The target is a DUF6455 domain-containing protein from Rhodobacterales, and the sequence used here may be just one domain of it. Its binding site is mostly helical and highly charged, with acidic side chains and arginines surrounding a tyrosine and a few leucines.

Target sequence: MIDPDKLKTHAALFDRMGKAVGLDLEEEAISGSLQFEEIAEAVLRCTRCACLKTCSRYLGTLTQEIDRTPDYCRNSDLLAYLKEERGLAAE

Starting binder, a nanobody: EVQLVESGGGVVQPGGSLRLSCAASGFSISRYDMYWYRQAAGIERELIASIYELGSIRYVDSVKGRFTISRDNSENTMYLQMNSLRAEDTGLYYCAADVDLPGGGLSRYWGQGTLVTVSS

Here is the predicted structure of the unmutated complex.
């Protein structure tokens, strides 16, 4: 059973990581490019990550968009799919 | 012990089909995200398809419409059906899974790879 506060924290981290790689995840969800199931999967995946402190600190130091997530991010694949669909990787 | 063992690779002509299998042990595939990657000689390993814990599926554009990822929970096996194969699909195909370690955190486990050669 996952603590609701932990879910909230990791949902915010997922959103922040999306923004860091140039995605507006709310807009992806509204447009249908990112399904609710995928958001739930991504947040749950983030709650099982051992790198919470590292991830939060890294995101707090960013001054510009990054091309790809850090290697420890288990949501890197999903974000890469979304970037490809937006044409960010294809250009 | 977590293990992933790929099979089903081989030599096929362009336009042909192959079905890859990834037999998993040490965990239930129904509870974890799983992936197919491929690696051609001299280039970086490339993600090609994903099947996530709740059943969501994603493909990269280069394989959409030609490849189908699936899993059979009763066999604890993930599959990749590859149709309309092209020479550029040649490479070593890996399955991967993100599985919890005792003591916390997901780790990615890899199979040894199965070779797919598409040549005329």
């Amino acid at each position: 059973m996952i603590d609701p506060d932990k879910l909230k924290t990791h949902a915010a981290l997922f959103d922040r990581m999306g923004k860091a790689v140039g995605l507006d995840l709310e807009e992806e969800a509204i447009s249908g490019s990112l399904q609710f199931e995928e958001i739930a999967e991504a947040v749950l995946r983030c709650t099982r990550c051992a790198c919470l402190k590292t991830c939060s600190r890294y995101l707090g130091t960013l001054t510009q968009e990054i091309d790809r997530t850090p290697d420890y991010c288990r949501n890197s694949d999903l974000l890469a799919y979304l970037k490809e669909e937006r044409g960010l990787a294809a250009e | 012990e977590v293990q992933l063992v790929e099979s089903g690779g081989g030599v096929v002509q362009p336009g042909g089909s192959l079905r890859l299998s990834c037999a998993a042990s040490g965990f239930s595939i129904s509870r974890y995200d799983m992936y197919w990657y491929r690696q051609a000689a001299g280039i970086e390993r490339e993600l090609i398809a994903s099947i996530y814990e709740l059943g969501s599926i994603r493909y990269v554009d280069s394989v959409k419409g030609r490849f189908t990822i699936s899993r059979d929970n009763s066999e604890n096996t993930m599959y990749l059906q590859m149709n309309s194969l092209r020479a550029e699909d040649t490479g070593l195909y890996y399955c991967a899974a993100d599985v919890d370690l005792p003591g916390g955190g997901l780790s990615r486990y890899w199979g040894q790879g199965t070779l797919v050669t598409v040549s005329s």

All structures and binding outcomes here were computed, and none was measured in a lab. Residues are numbered sequentially along each chain, not by an antibody scheme. Each trial altered the current lead, the best design up to that point, in its binding loops (CDR1, CDR2 and CDR3).

## Trial 1: E53R/L106P

In the starting binder, Glu53 of CDR2 formed a salt bridge with target Arg48, while Leu106 of CDR3 rested against target Arg48 and Arg74. With arginine and proline in their places, predicted binding was improved, and the variant became the current lead.

Pro106 kept only the Arg74 contact, and Arg53 sat near the like-charged Arg48. Binder Asp100 gained a salt bridge to target Arg74, while binder Tyr37 lost its hydrogen bond to target Asp77. Proline may have steadied CDR3, but neither substitution can be credited alone.

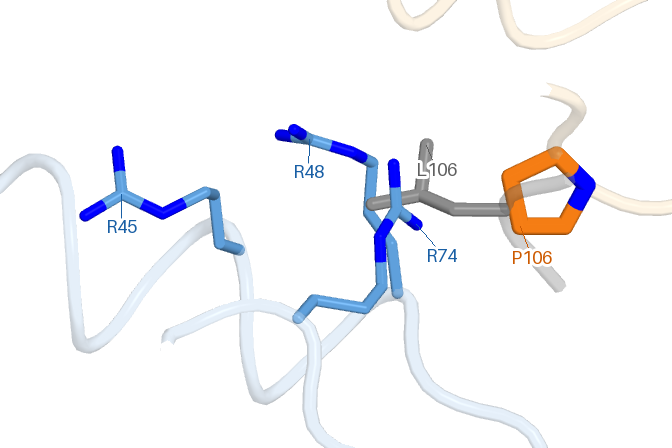
L106P beside target Arg45, Arg48 and Arg74, with the old side chain gray, the new one orange and target residues blue. Dashes in these pictures mark polar contacts in a single prediction; some don't hold up in repeat predictions, and the text doesn't count them.

## Trial 2: S50N/D100I

Binder Ser50 lay against target Tyr81 and hydrogen-bonded to it, while binder Asp100 paired with target Arg48 and Arg74. Changing them to asparagine and isoleucine gave a far poorer predicted binder, with no reliable placement on the target. Isoleucine cannot form salt bridges, and asparagine may have crowded Tyr81.

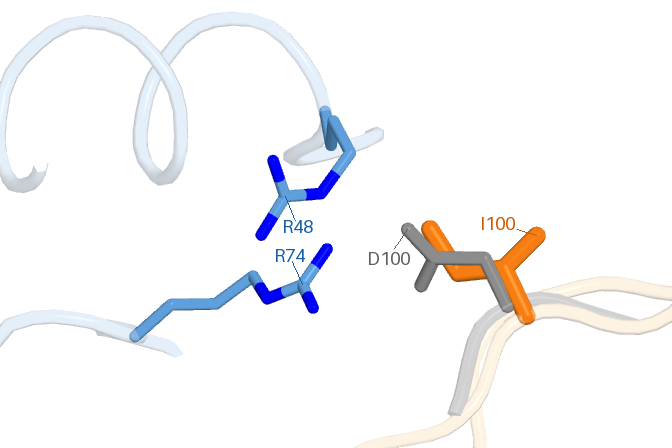
D100I overlaid on the earlier design's pose, near target Arg48 and Arg74.

## Trial 3: R53Y

Tyrosine replaced binder Arg53, which sat close to the positive charge of target Arg48. The variant came out behind in the prediction. Tyr53 leaned against target Glu41, but neither that contact nor relief from the like charge was enough. A positive side chain may have suited the acidic neighborhood of Glu41 better.

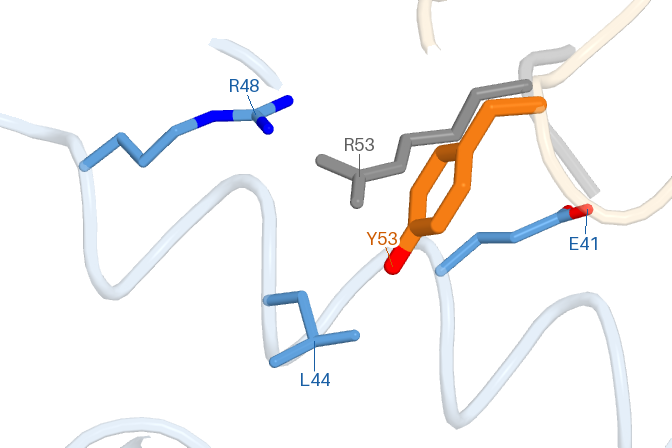
R53Y with target Glu41, Leu44 and Arg48.

## Trial 4: S50M/Y59I

Binder Ser50, hydrogen-bonded to target Tyr81, became methionine, and binder Tyr59, which only grazed that ring, became isoleucine. Predicted binding was sharply reduced, and no dependable complex emerged. Losing serine's small hydroxyl side chain is a plausible cause, although Tyr59 may also have supported CDR2.

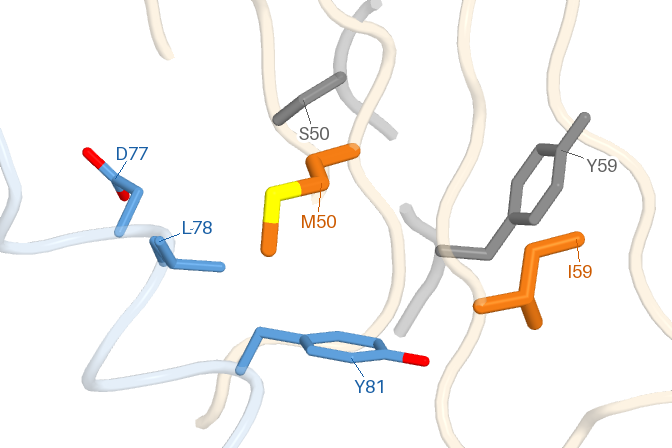
S50M/Y59I with target Asp77, Leu78 and Tyr81.

## Trial 5: Y52F/R108K

Binder Tyr52 lay against target Arg45, and binder Arg108 formed a salt bridge with target Asp77. Conservative substitutions to phenylalanine and lysine left the design less likely to bind, by the model.

Both contacts survived. Elsewhere, binder Tyr37 and Asp98 gained bonds to target Asp77 and Arg74, while binder Gly55 and Pro106 lost contacts with target Glu41 and Arg74. This mixed exchange offered no clear explanation.

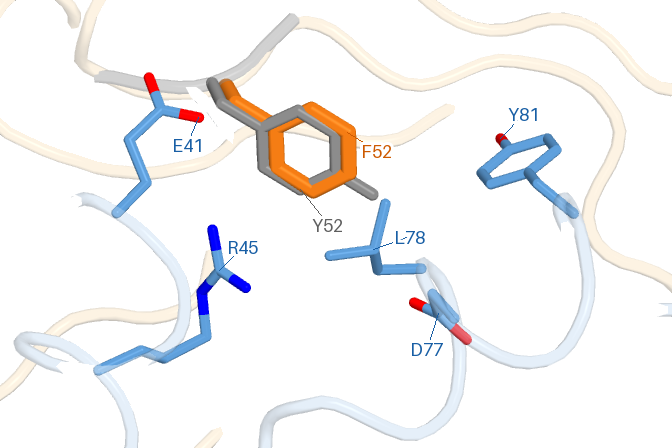
Y52F among target Glu41, Arg45, Asp77, Leu78 and Tyr81.

## Trial 6: Y35A

Binder Tyr35, in CDR1, pressed against target Asp77. Trimming it to alanine produced a far better predicted binder, which took over as the current lead.

Ala35 hardly reached Asp77, but binder Tyr37 regained its hydrogen bond there. New salt bridges joined binder Glu44 to target Arg68 and binder Arg53 to target Glu41, while binder residues 54 to 56 gave up some contacts with target Glu38 and Glu41. The bulky ring had probably kept the nanobody from settling into a better position.

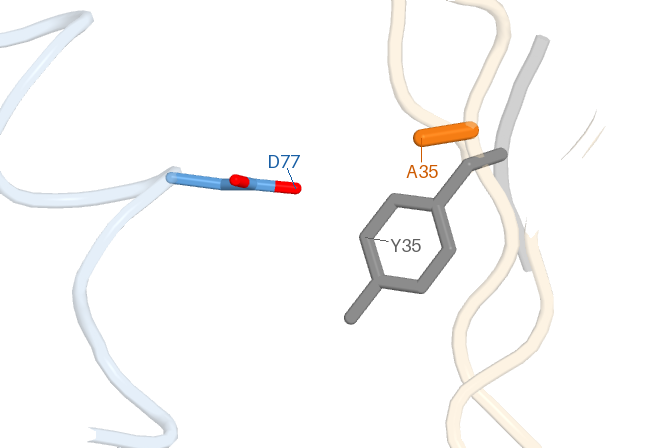
Y35A next to target Asp77.

## Trial 7: D33Y/R108K

Binder Asp33 and Arg108 formed salt bridges with target Arg45 and Asp77, respectively. Swapping them for tyrosine and lysine was expected to hurt binding badly.

Lys108 kept its bridge, but Tyr33 lay against Asp77 and hydrogen-bonded to it instead of pairing with Arg45. CDR2 contacts shifted too, and binder Arg53 lost its salt bridge to target Glu41. The lost charge pairs likely outweighed the gains, though lysine may have contributed.

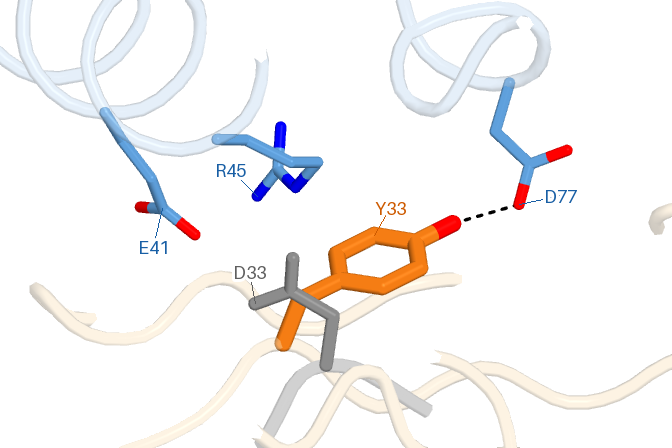
D33Y with target Glu41, Arg45 and Asp77.

## Trial 8: S56Q/R108K

Glutamine replaced binder Ser56, which just brushed target Glu38, and lysine replaced binder Arg108, the partner of target Asp77. The pair came out far behind in the prediction. The nanobody's position was too uncertain for contacts to show which substitution was responsible.

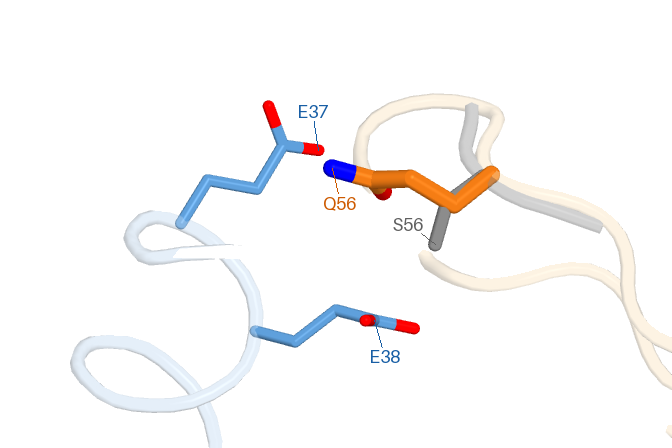
S56Q superimposed on the earlier design's pose, beside target Glu37 and Glu38.

## Trial 9: Y52D

Binder Tyr52, whose ring rested on target Arg45, was changed to aspartate. Predicted binding was greatly reduced, with no convincing bound arrangement. Aspartate can pair with arginine in principle, but this position seemed to need the ring's broad surface, or to tolerate negative charge poorly.

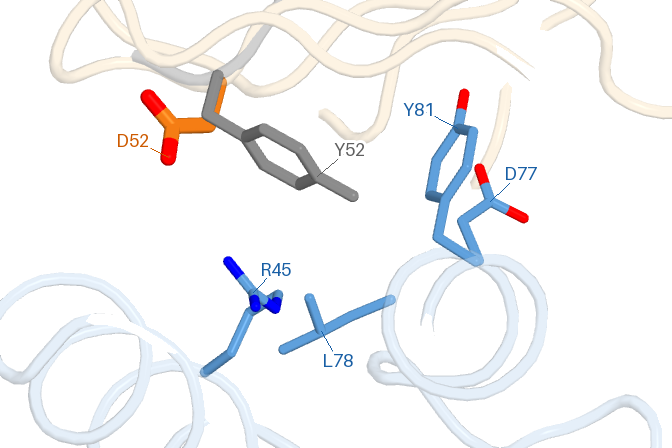
Y52D placed on the earlier design's pose, among target Arg45, Asp77, Leu78 and Tyr81.

## Trial 10: R58K/D100F

Binder Arg58 reached widely across the target, forming salt bridges with Glu38 and Glu85, hydrogen-bonding to Tyr81 and the Ser33 backbone, and lying against Leu78 and Tyr81. Binder Asp100 bridged target Arg48 and Arg74. With lysine at 58 and phenylalanine at 100, the design was far less likely to bind, by the model.

No trustworthy complex was found. Lysine keeps the charge but lacks arginine's flat, hydrogen-bond-rich tip, and phenylalanine has no charge to offer. Either loss could have been enough.

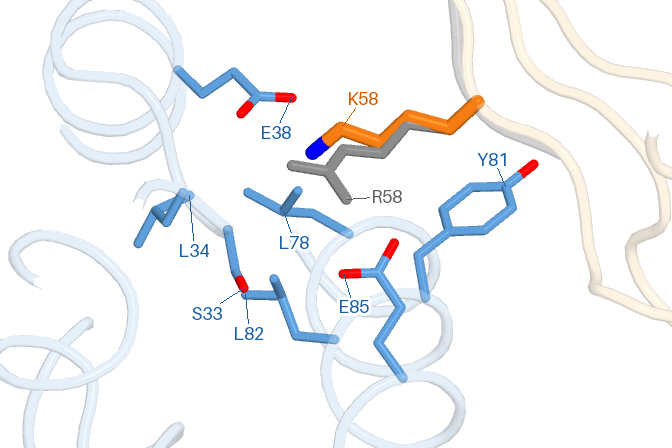
R58K on the earlier design's pose, with target residues including Ser33, Glu38, Tyr81 and Glu85.

## Trial 11: R53L/R108K

Binder Arg53, now paired with target Glu41 though still near target Arg48, became leucine. Binder Arg108, paired with target Asp77, became lysine. The result was a poorer predicted binder.

Lys108 held its salt bridge, whereas Leu53 scarcely met Glu41. Neighboring CDR2 residues picked up contacts, but binder Arg58 slipped off target Leu78. The missing charge at 53 was a likely contributor.

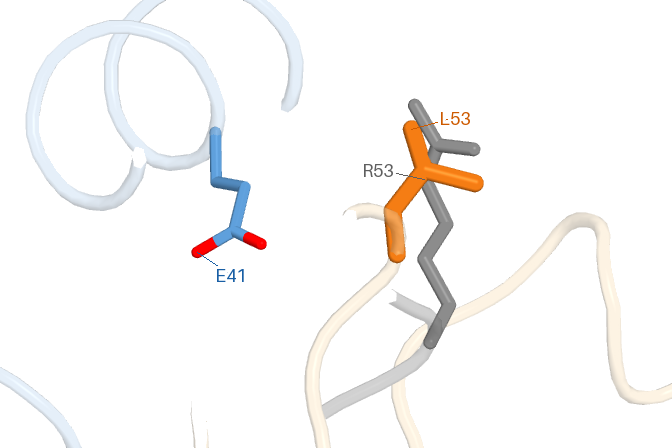
R53L beside target Glu41.

## Trial 12: R53S

This time binder Arg53, the partner of target Glu41, was changed on its own, to serine. Predicted binding was reduced. Ser53 made no lasting contact, and a new backbone hydrogen bond from binder Leu54 to Glu41 did not compensate. Together with the tyrosine and leucine variants, this suggested that positive charge here was worth the proximity of target Arg48.

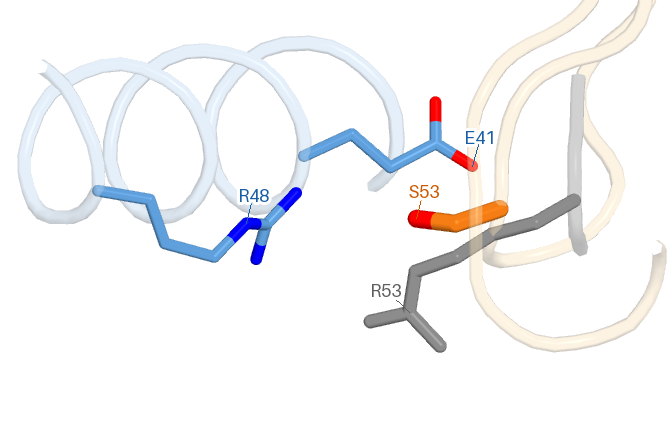
R53S with target Glu41 and Arg48.

## Trial 13: S107V

Binder Ser107, in CDR3, made only glancing contact with target Arg74. Valine in its place put the design far behind in the prediction. Val107 had no consistent target partner, so the contacts did not explain a drop this large. A branched side chain may have disturbed the loop's shape.

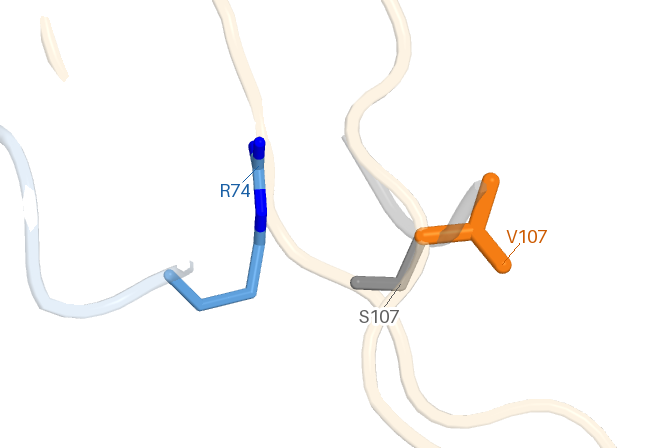
S107V near target Arg74.

## Trial 14: L54K/S56H

Binder Leu54 rested on target Glu41, and binder Ser56 lightly touched target Glu38. With lysine and histidine substituted, the variant came out ahead in the prediction and became the current lead.

Lys54 lay along target Glu37 and Glu41, while His56 fitted against target Gln35 and Glu38. Wider coverage and extra positive charge beside the glutamates probably helped, although no new salt bridge appeared and neither substitution was tested alone.

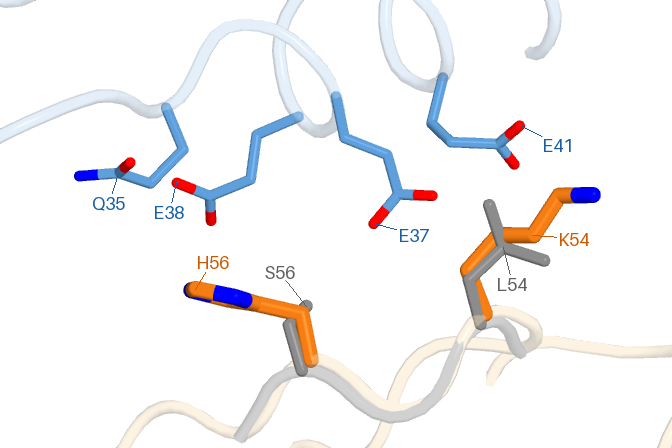
L54K/S56H with target Gln35, Glu37, Glu38 and Glu41.

## Trial 15: Y52F/R108K

The substitutions from trial 5 were repeated on the current lead, where binder Tyr52 still met target Arg45 and binder Arg108 still paired with target Asp77. Here they gave a much poorer predicted binder.

Phe52 touched target Leu78 and Tyr81 as well as Arg45, and Lys108 kept the bridge, while binder Lys54 lost contact with target Glu37. Those changes hardly accounted for the drop, a reminder that extra packing need not improve a prediction.

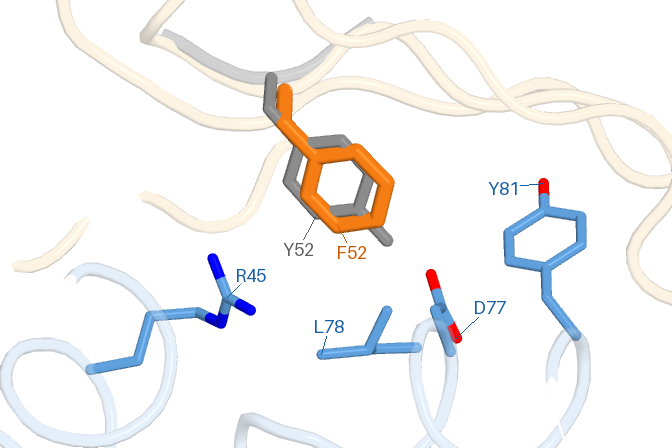
Y52F with target Arg45, Asp77, Leu78 and Tyr81.

## Trial 16: R58I/P106Q

Isoleucine replaced binder Arg58, with its network around target Glu38, Tyr81 and Glu85, and glutamine replaced binder Pro106, which sat against target Arg74. By the model, this design was much less likely to bind, and its placement was unresolved. Isoleucine cannot reproduce arginine's salt bridges, a probable cause, though CDR3 may also have loosened without proline.

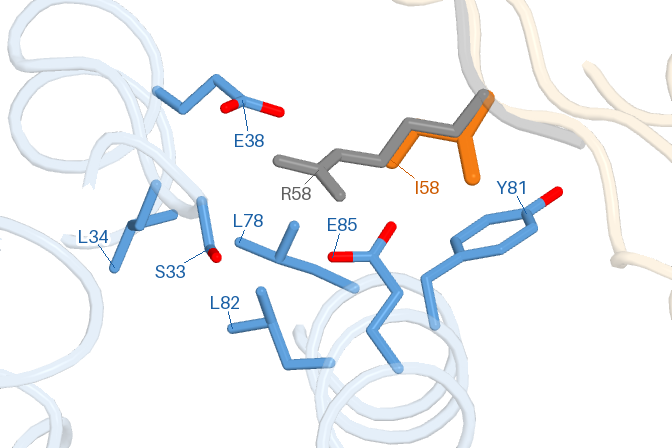
R58I overlaid on the earlier design's pose, with target residues including Glu38, Leu78, Tyr81 and Glu85.

## Trial 17: S50R/Y59T

Binder Ser50, bonded to target Tyr81, became arginine, while binder Tyr59, at the fringe of target Tyr81 and Glu84, became threonine. Predicted binding was severely reduced, leaving no reliable contacts to inspect. Arginine may have been too large for the space beside Tyr81, but the loss of Tyr59 could also have mattered.

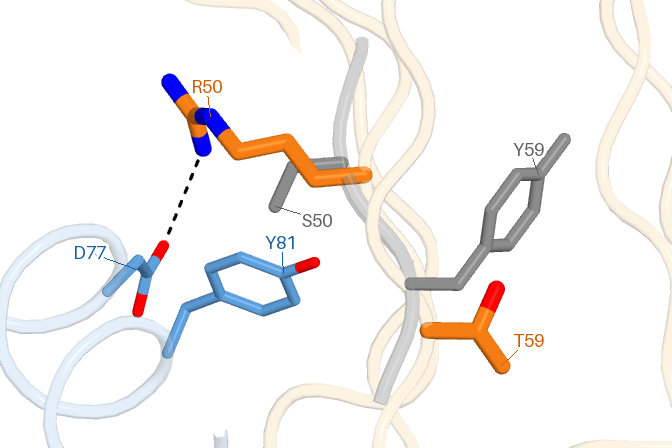
S50R/Y59T beside target Asp77 and Tyr81.

## Trial 18: A35H/R58F

Binder Ala35 only skimmed target Asp77, whereas binder Arg58 linked target Ser33, Glu38, Tyr81 and Glu85. Substituting histidine and phenylalanine was expected to hurt binding greatly, and the model settled on no clear complex. Phenylalanine would forfeit arginine's salt bridges, and histidine may have restored unwelcome bulk at 35.

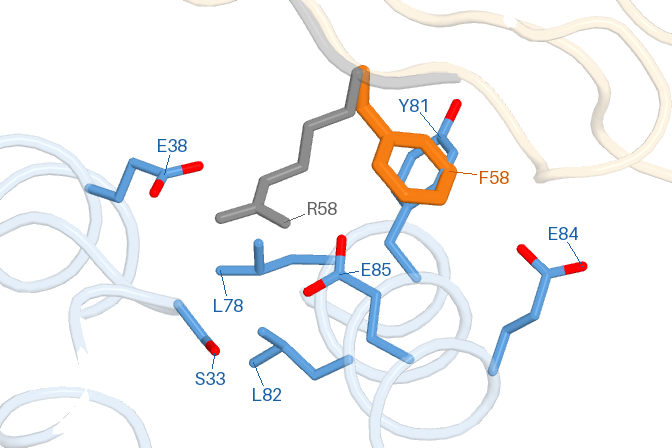
R58F set on the earlier design's pose, with target residues including Ser33, Glu38, Tyr81 and Glu85.

## Trial 19: S50R/K54E

Arginine replaced binder Ser50 at target Tyr81, and glutamate replaced binder Lys54, which lay along target Glu37 and Glu41. The variant came out far behind in the prediction and could not be positioned with confidence. Crowding at Tyr81 and repulsion among the glutamates were both plausible causes.

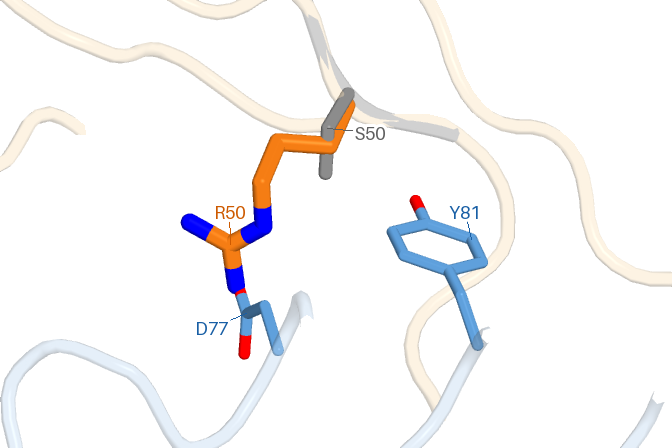
S50R superimposed on the earlier design's pose, near target Asp77 and Tyr81.

## What this target wants from a binder

The best design overall came from trial 14 and carried Y35A/E53R/L54K/S56H/L106P. It was a far better predicted binder than the start, with a confidently modelled interface.

Final sequence: EVQLVESGGGVVQPGGSLRLSCAASGFSISRYDMAWYRQAAGIERELIASIYRKGHIRYVDSVKGRFTISRDNSENTMYLQMNSLRAEDTGLYYCAADVDLPGGGPSRYWGQGTLVTVSS

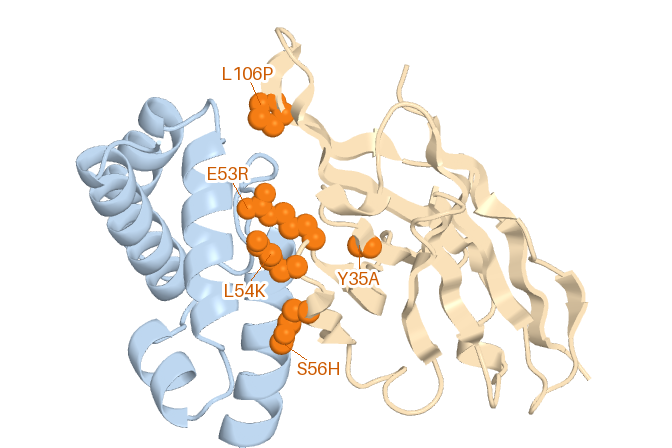
The whole final complex, with the target pale blue, the binder pale orange and side chains that differ from the start as orange spheres.

The predictions favor an interface built around target Tyr81, held by a small, hydrogen-bonding Ser50 and a far-reaching Arg58 on the binder, with support from framework Leu47 and Val60. Every variant that changed position 50 or 58 fell far behind, although each carried a second substitution.

Around that center, they favor matching charges. Binder Arg53 and Lys54, alongside His56, suit the acidic stretch of target Glu37, Glu38 and Glu41. Acidic binder residues answer the target's arginines: Asp33 meets Arg45, Glu44 meets Arg68, and Asp100 meets Arg48 and Arg74. Target Asp77 is best served by binder Tyr37 and Arg108, with a small residue at binder position 35. The favored binder also keeps Tyr52 against target Arg45, and Pro106 and Ser107 near target Arg74.

In the binder, the predictions argue against bulk at 35 or 50, aspartate at 52, neutral residues at 53, valine at 107 and removal of the charge pairs. Even conservative substitutions deserve caution: every variant containing R108K was a poorer predicted binder, though that change was never tested alone.